# Editing a Minibinder Against Ribosome-Binding Factor A

The target is bacterial ribosome-binding factor A.

Target sequence: MHVKRADRVGVLVQREISDLLLTKIKDPRLDLVTITQVRISDNLQSARIYFCAAGGDERKESVLAGFHSAVGYLKRELGCRLELRNVPELKFIYDESFDRAAALNEVFETMHNETN

Starting binder sequence: EDELRREFRRLYRDINLYPFDPVASLDELERRLRRLRRKVRASGRYGARMYEGLDFREELIRFLRRRERAAQ

Modelled complex:
Amino acid sequence: MHVKRADRVGVLVQREISDLLLTKIKDPRLDLVTITQVRISDNLQSARIYFCAAGGDERKESVLAGFHSAVGYLKRELGCRLELRNVPELKFIYDESFDRAAALNEVFETMHNETN
Amino acid sequence: EDELRREFRRLYRDINLYPFDPVASLDELERRLRRLRRKVRASGRYGARMYEGLDFREELIRFLRRRERAAQ
Repeated sequence: MHVKRADRVGVLVQREISDLLLTKIKDPRLDLVTITQVRISDNLQSARIYFCAAGGDERKESVLAGFHSAVGYLKRELGCRLELRNVPELKFIYDESFDRAAALNEVFETMHNETN
Repeated sequence: EDELRREFRRLYRDINLYPFDPVASLDELERRLRRLRRKVRASGRYGARMYEGLDFREELIRFLRRRERAAQ
């Protein structure tokens, strides 16, 4: 199976950003944040980076502000680590599926308890 | 600064990368996380922030299990 370049770059971007969040970034707004998906455009000009965070939706805006503040640093590190001539534009998107799964589980538990 | 912190960073990296480049099963990652929690507690050197991180990673593993089952 032939793996597209965009898919390979996406895996590498995920790995490097996750490492930077863990080891280099000290901004408390980005504490306990996990990258859940990276989608790179076919022309490698943009990257949609999905994240979740401890505290869920109520931390969304704070985390986005933290990413906005760090984006220049993140792009510089990506260019260096991945040896990219053109670093894709980074768009940070909150992963709603993490909260939706938790919400559905709570509804299920409530329905179960009510039938007792 | 020691083997415990190194184990902590390695485990978190492996969990974060699981959807893209899994190096271990979710069962193995969960067992490593429980063992790490026990070592963290025994050390007595870590506060609430470490436990919040461990709790979040346990929740993330549960989320990943549900996502995998839903994809089958």

Every structure and binding outcome described here is predicted by computation, and none is measured.

## Arginine in place of Glu59

Glu59, in helix 3 of the binder, rests against the target's Phe98. With arginine in its place, predicted binding is essentially unchanged, and the starting design remains the parent sequence. Arg59 also meets Phe98, which suggests that this contact depends on the side chain's carbon stem more than on its charge.

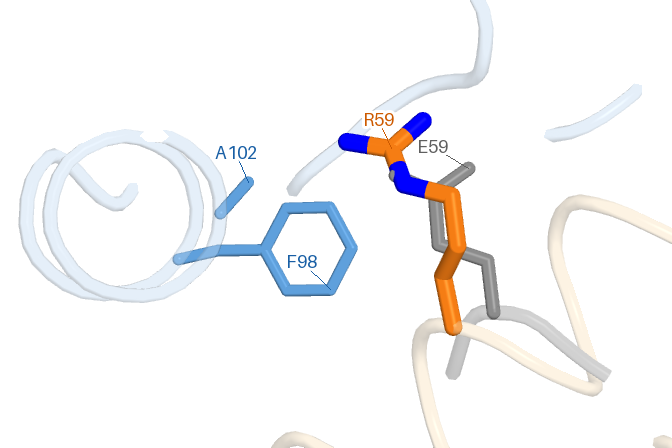
Arginine in place of Glu59 near target Phe98 and Ala102, with the old side chain gray, the new one orange and target residues blue. The close-ups each come from a single predicted structure, whose polar contacts are dashed; a bond that most other predictions lack is treated as absent in the text.

## Arginine in place of both Lys39 and Glu59

This mutant pairs the same edit beside target Phe98 with arginine in place of Lys39, a helix 2 residue with no stable target contact. Predicted affinity increases, and both edits enter the parent sequence.

Arg59 touches target Phe98 and Ala102, while binder Asn16 gains target Leu22 and binder Phe20 gains target Arg15. Because the edit at 59 is neutral alone, Arg39 seems to contribute, singly or in combination, although it has no lasting contact to explain how.

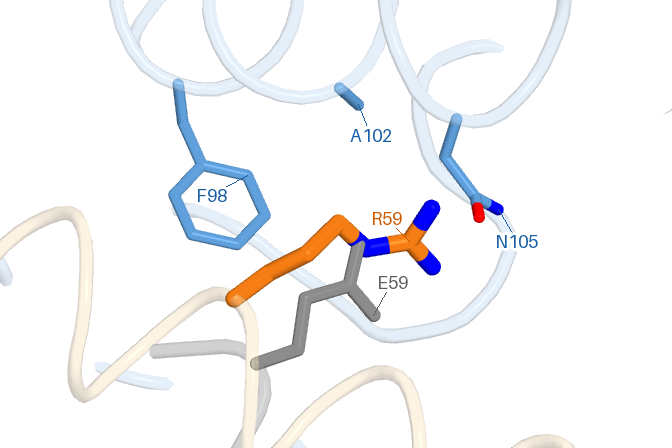
Arginine in place of Glu59, with target Phe98, Ala102 and Asn105.

## Glycine in place of Pro22

Pro22 lies in a binder loop and does not steadily engage the target. The glycine mutant ranks about level with the parent sequence and is not kept. Gly22 forms no regular contact either, and proline's rigidity appears dispensable here.

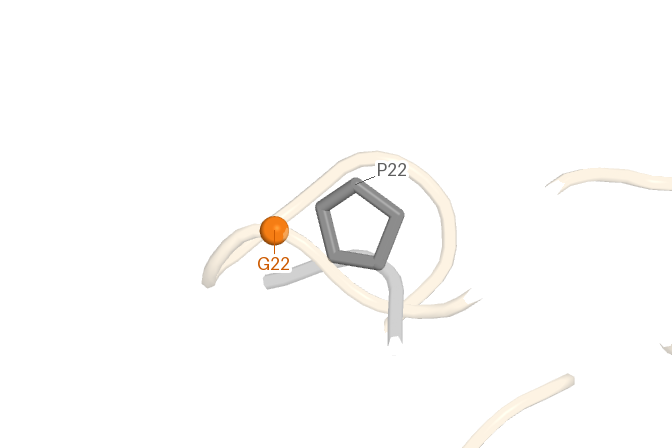
Glycine in place of Pro22, with no target residue near enough to draw.

## Isoleucine in place of Tyr12

Tyr12, in binder helix 1, lies against target Leu22 and Leu32 and hydrogen-bonds to Thr34 and the backbone of Val33. Isoleucine leaves predicted affinity about the same, so tyrosine stays.

Ile12 retains only Leu22. Binder Asn16 and Leu17 also lose contacts, but binder Arg9, Phe56 and Phe63 pick up target Leu22, Thr34 and Ser97, respectively, which may compensate.

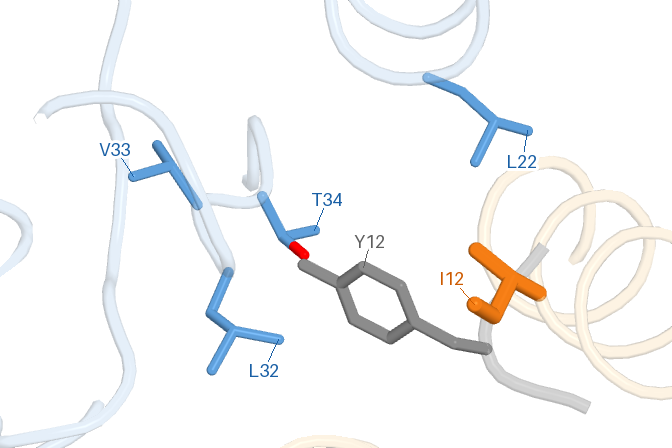
Isoleucine in place of Tyr12, with target Leu22, Leu32, Val33 and Thr34.

## Threonine in place of Asn16

One turn along helix 1, Asn16 touches target Leu22 and Thr34, hydrogen-bonding to the latter. The threonine mutant is expected to be a stronger binder and becomes the parent sequence.

Thr16 keeps only the Leu22 contact, and a salt bridge appears between binder Asp21 and target Arg15. Threonine's methyl group may suit a neighboring leucine better than a polar amide does, and the new bridge may also help.

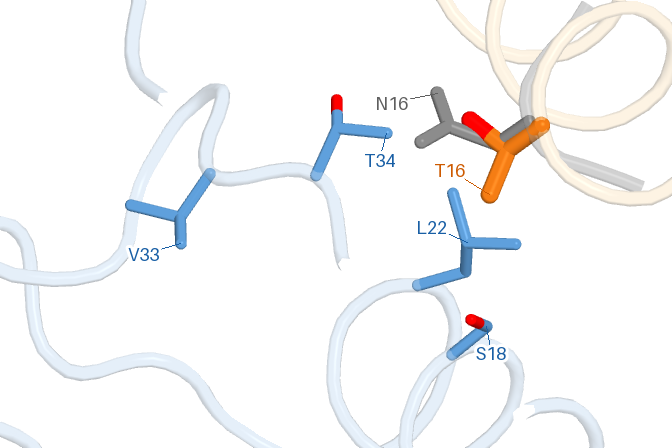
Threonine in place of Asn16, with target Ser18, Leu22, Val33 and Thr34.

## Tyrosine in place of Phe20, leucine in place of Glu52

Phe20, in binder helix 1, covers target Val11, Gln14 and Arg15. Glu52, in binder helix 3, hydrogen-bonds to the backbone of target Gly55. With tyrosine and leucine at these respective positions, predicted binding is sharply reduced, and neither edit is kept.

Tyr20 gains a hydrogen bond to Gln14 but leaves Arg15, while Leu52 trades the backbone bond for contact with target Ala54. Other contacts shift too, and this mutant alone cannot apportion the loss.

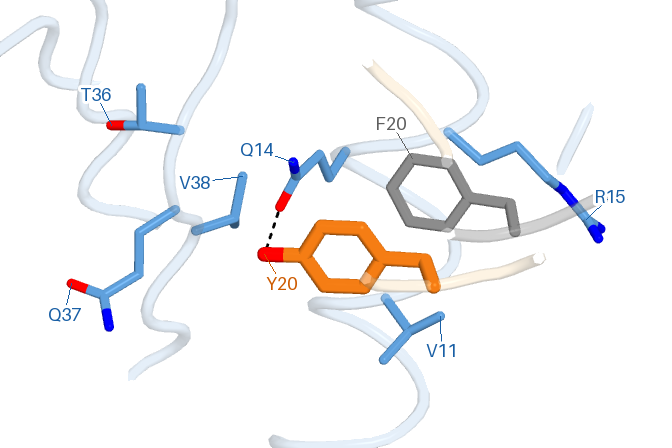
Tyrosine in place of Phe20, with target residues including Val11, Gln14 and Arg15.

## Tyrosine in place of Phe20 alone

Here the only edit adds a hydroxyl to the binder ring that covers target Val11, Gln14 and Arg15. The mutant ranks far lower than the parent sequence, which keeps phenylalanine.

Tyr20 again bonds to Gln14 and loses Arg15, so this edit suffices for a large loss. Accommodating the hydroxyl probably displaces the ring, at a cost the hydrogen bond does not repay.

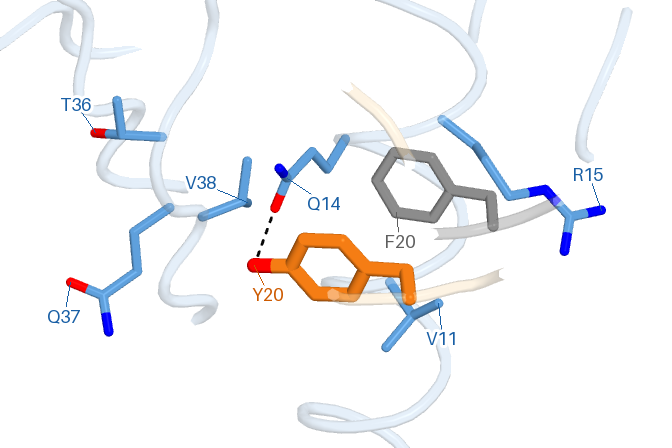
The single edit of tyrosine in place of Phe20, near target Val11, Gln14 and Arg15.

## Glutamate in place of Phe20, arginine in place of Leu60

These edits put charges at two nonpolar binder positions: Phe20, against target Val11, Gln14 and Arg15, and Leu60 of helix 3, against target Thr34 and Phe98. Predicted affinity decreases steeply, and both are discarded.

The binder can no longer be placed reliably on the target, so its new contacts are unknown. Burying charge is a plausible cost at either site.

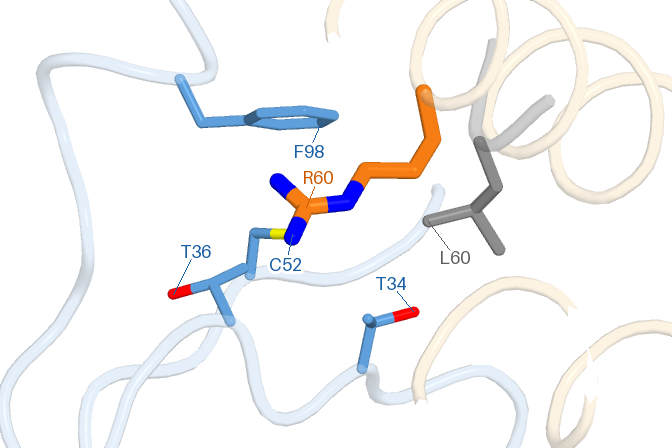
Arginine in place of Leu60, with target Thr34, Thr36, Cys52 and Phe98.

## Valine in place of Tyr12

Valine removes the binder ring that meets target Leu22 and Leu32, along with the hydrogen bonds to Val33 and Thr34. This mutant is inferior by the score and is set aside.

Val12 only grazes Leu22, and the bridge from binder Asp21 to target Arg15 disappears. Since isoleucine is tolerated, reach toward Leu22 may matter more than hydrogen bonding, although the isoleucine mutant has a different residue at binder position 16.

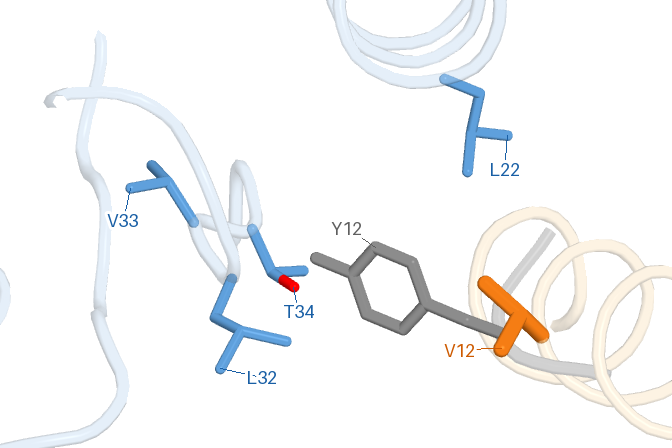
Valine in place of Tyr12, with target Leu22, Leu32, Val33 and Thr34.

## Proline in place of Asp21

Asp21, in the binder loop after helix 1, forms the salt bridge with target Arg15. With proline there, the design is expected to be a much weaker binder, and aspartate is retained.

Pro21 finds no lasting partner, and neighboring Phe20 loses target Gln14. Besides removing the charge, proline may constrain the backbone in a way that unsettles that ring.

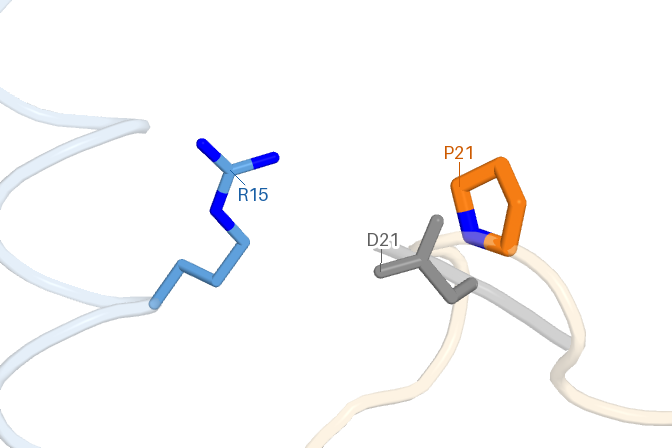
Proline in place of Asp21, with target Arg15.

## Leucine in place of Phe56, histidine in place of Arg67

Both edits fall in binder helix 3. Phe56 nestles among target Leu32, Cys52, Ala53, Ala54 and Phe98, while Arg67 hydrogen-bonds to the backbone of target Thr36. The mutant is far inferior by the score, and the parent sequence stands.

No dependable arrangement of the complex emerges. Leucine may underfill the nonpolar site and histidine may fall short of the backbone, but their effects cannot be separated.

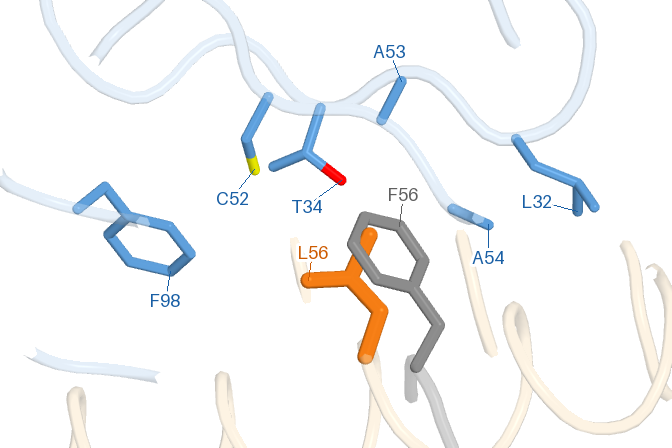
Leucine in place of Phe56, with target Leu32, Thr34, Cys52, Ala53, Ala54 and Phe98.

## Threonine in place of Phe63

Phe63, in binder helix 3, leans on target Thr36 and Phe98. Predicted binding is greatly reduced by threonine, and the edit is dropped. Thr63 loses Thr36 and scarcely reaches Phe98, suggesting that a small, partly polar side chain cannot span the surface the aromatic ring covers.

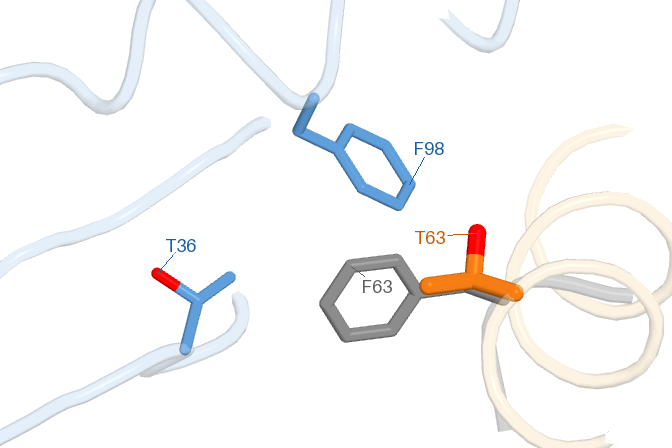
Threonine in place of Phe63, with target Thr36 and Phe98.

## Histidine in place of Phe56

This edit puts a smaller, polar ring where binder Phe56 meets target Leu32, Cys52, Ala53, Ala54 and Phe98. The mutant ranks lower and is not carried forward.

His56 keeps both alanines and hydrogen-bonds to target Thr34, but gives up Leu32, Cys52 and Phe98. Binder Asp21 also loses its salt bridge. The added polar bond apparently cannot replace broad hydrophobic contact.

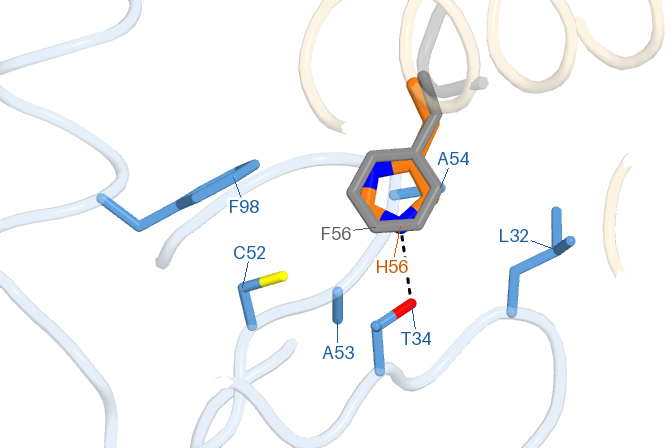
Histidine in place of Phe56, with target Leu32, Thr34, Cys52, Ala53, Ala54 and Phe98.

## Glutamate in place of Arg41

Arg41, in binder helix 2, has no persistent contact with the target, and glutamate reverses its charge. Predicted binding is improved, and Glu41 joins the parent sequence.

The new residue has no regular target partner either, so contacts do not explain the gain. A better charge balance within this arginine-rich helix is one possibility.

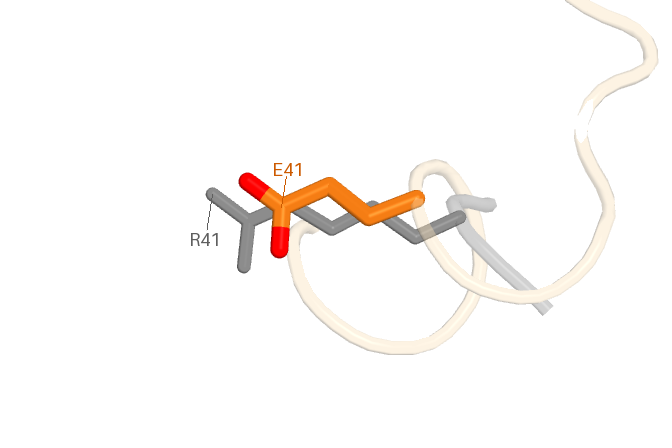
Glutamate in place of Arg41, with no target residue close enough to show.

## Proline in place of Asp21, methionine in place of Phe56

One edit removes the binder's bridge to target Arg15. The other substitutes a flexible chain for the ring amid target Leu32, Cys52, Ala53, Ala54 and Phe98. Predicted affinity decreases greatly, and neither is adopted.

The modelled complex is too uncertain to assign contacts. Proline alone causes a large loss in the previous parent sequence, so little can be inferred about methionine.

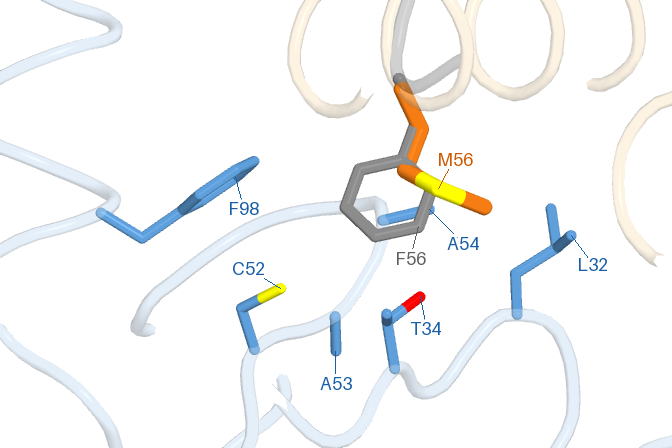
Methionine in place of Phe56, laid onto the earlier design's pose, with target Leu32, Thr34, Cys52, Ala53, Ala54 and Phe98.

## Asparagine in place of Thr16

Binder Thr16 touches target Leu22, and this edit restores the starting residue. The mutant ranks far below the parent sequence, so threonine remains.

Asn16 contacts target Thr34 instead of Leu22. Both directions of the exchange thus favor threonine, perhaps for its fit against the leucine, though this small contact change hardly accounts for so large a loss.

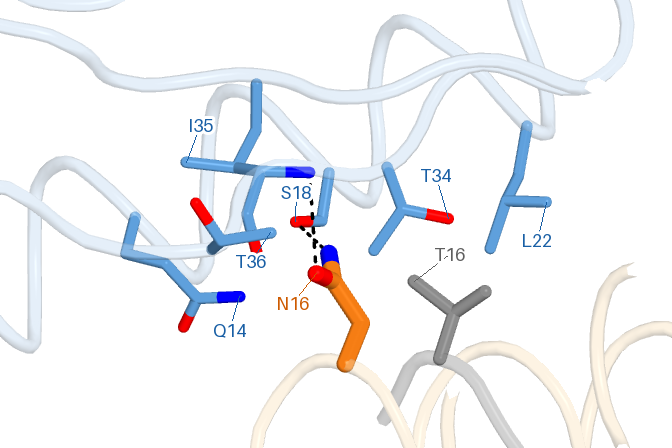
Asparagine in place of Thr16, with target residues including Ser18, Leu22 and Thr34.

## Alanine in place of both Glu58 and Arg62

In binder helix 3, Glu58 has no consistent target partner, whereas Arg62 lies along target Asn105 and forms a salt bridge with Glu109. The double alanine mutant is expected to be a far weaker binder and is rejected.

Ala58 merely brushes Asn105, and Ala62 holds neither of the arginine's contacts. The missing bridge is a likely cause, but neither edit is tested alone.

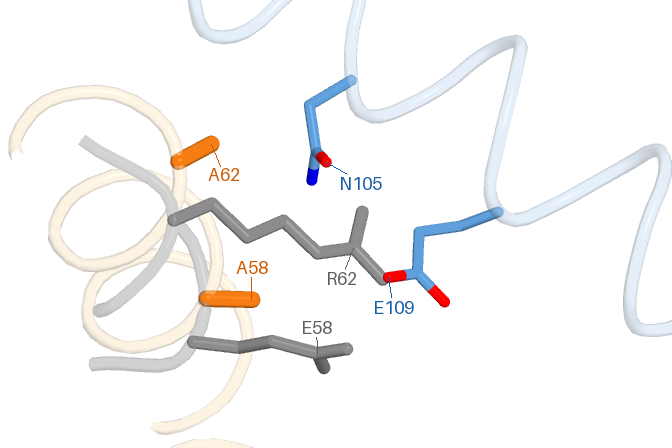
Alanine in place of both Arg62 and Glu58, with target Asn105 and Glu109.

## Proline in place of Asp21, alongside Glu41

Proline again replaces the loop aspartate that pairs with target Arg15, now as the sole edit to the parent sequence carrying Glu41. Predicted binding is markedly reduced, and Asp21 stays.

As before, the bridge vanishes and binder Phe20 parts from target Gln14. The repetition supports the idea that this loop helps position the adjacent ring.

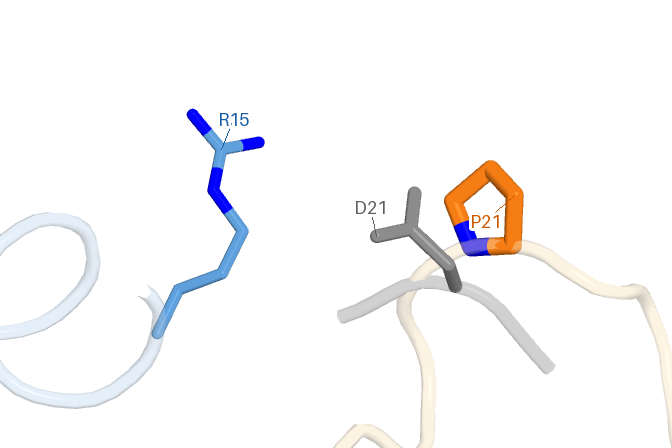
Proline in place of Asp21, beside target Arg15.

## Tyrosine in place of Phe20, alanine in place of Arg62

Binder Phe20 contacts target Val11, Gln14 and Arg15, and binder Arg62 engages target Asn105 and Glu109. With tyrosine and alanine in their places, the mutant is much inferior by the score, and the parent sequence is retained.

Tyr20 once more exchanges Arg15 for a hydrogen bond to Gln14, while Ala62 only skims Asn105. Binder Thr16 and Leu17 leave target Leu22, and binder Tyr12 leaves target Leu32, although binder Arg13 gains a bridge to target Asp19. Tyrosine could explain the loss by itself, leaving alanine's share unknown.

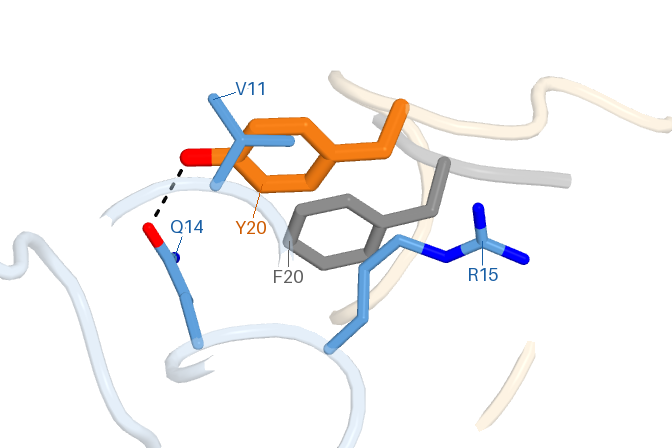
Tyrosine in place of Phe20, with target Val11, Gln14 and Arg15.

## The final design

The best design carries threonine in place of Asn16, arginine in place of both Lys39 and Glu59, and glutamate in place of Arg41. It ranks far higher than the starting design, and its interface is predicted with confidence.

Final binder sequence: EDELRREFRRLYRDITLYPFDPVASLDELERRLRRLRRRVEASGRYGARMYEGLDFRERLIRFLRRRERAAQ

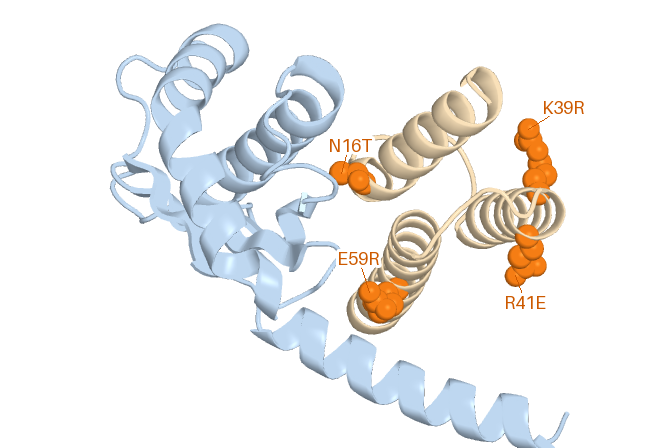
The whole final complex, with the target pale blue, the binder pale orange and side chains that differ from the start as orange spheres.

## What this target wants from a binder

The predictions favor a largely nonpolar face built from two helices. In binder helix 3, Phe56, Leu60 and Phe63 gather around target Phe98 and the nearby strand and loop residues. Large hydrophobic rings are preferred at 56 and 63, while the case for leucine at 60 rests on its contacts and a paired edit. In helix 1, the preference is for phenylalanine at 20 against target Val11, Gln14 and Arg15. Threonine at 16 and a sizable side chain at 12 join binder Arg13 and Leu17 around target Leu22.

At the edges, the favored designs pair binder Asp21 with target Arg15 and binder Arg62 with target Glu109, though the latter pair's contribution is not isolated. Helix 2 positions can also influence predicted affinity without steady target contact, as glutamate at 41 shows.

The predictions disfavor tyrosine at binder position 20, proline at 21, asparagine at 16, valine at 12, histidine at 56, threonine at 63, and charges at 20 and 60 together. At both 20 and 56, they favor keeping the phenyl ring's contacts over gaining a hydrogen bond.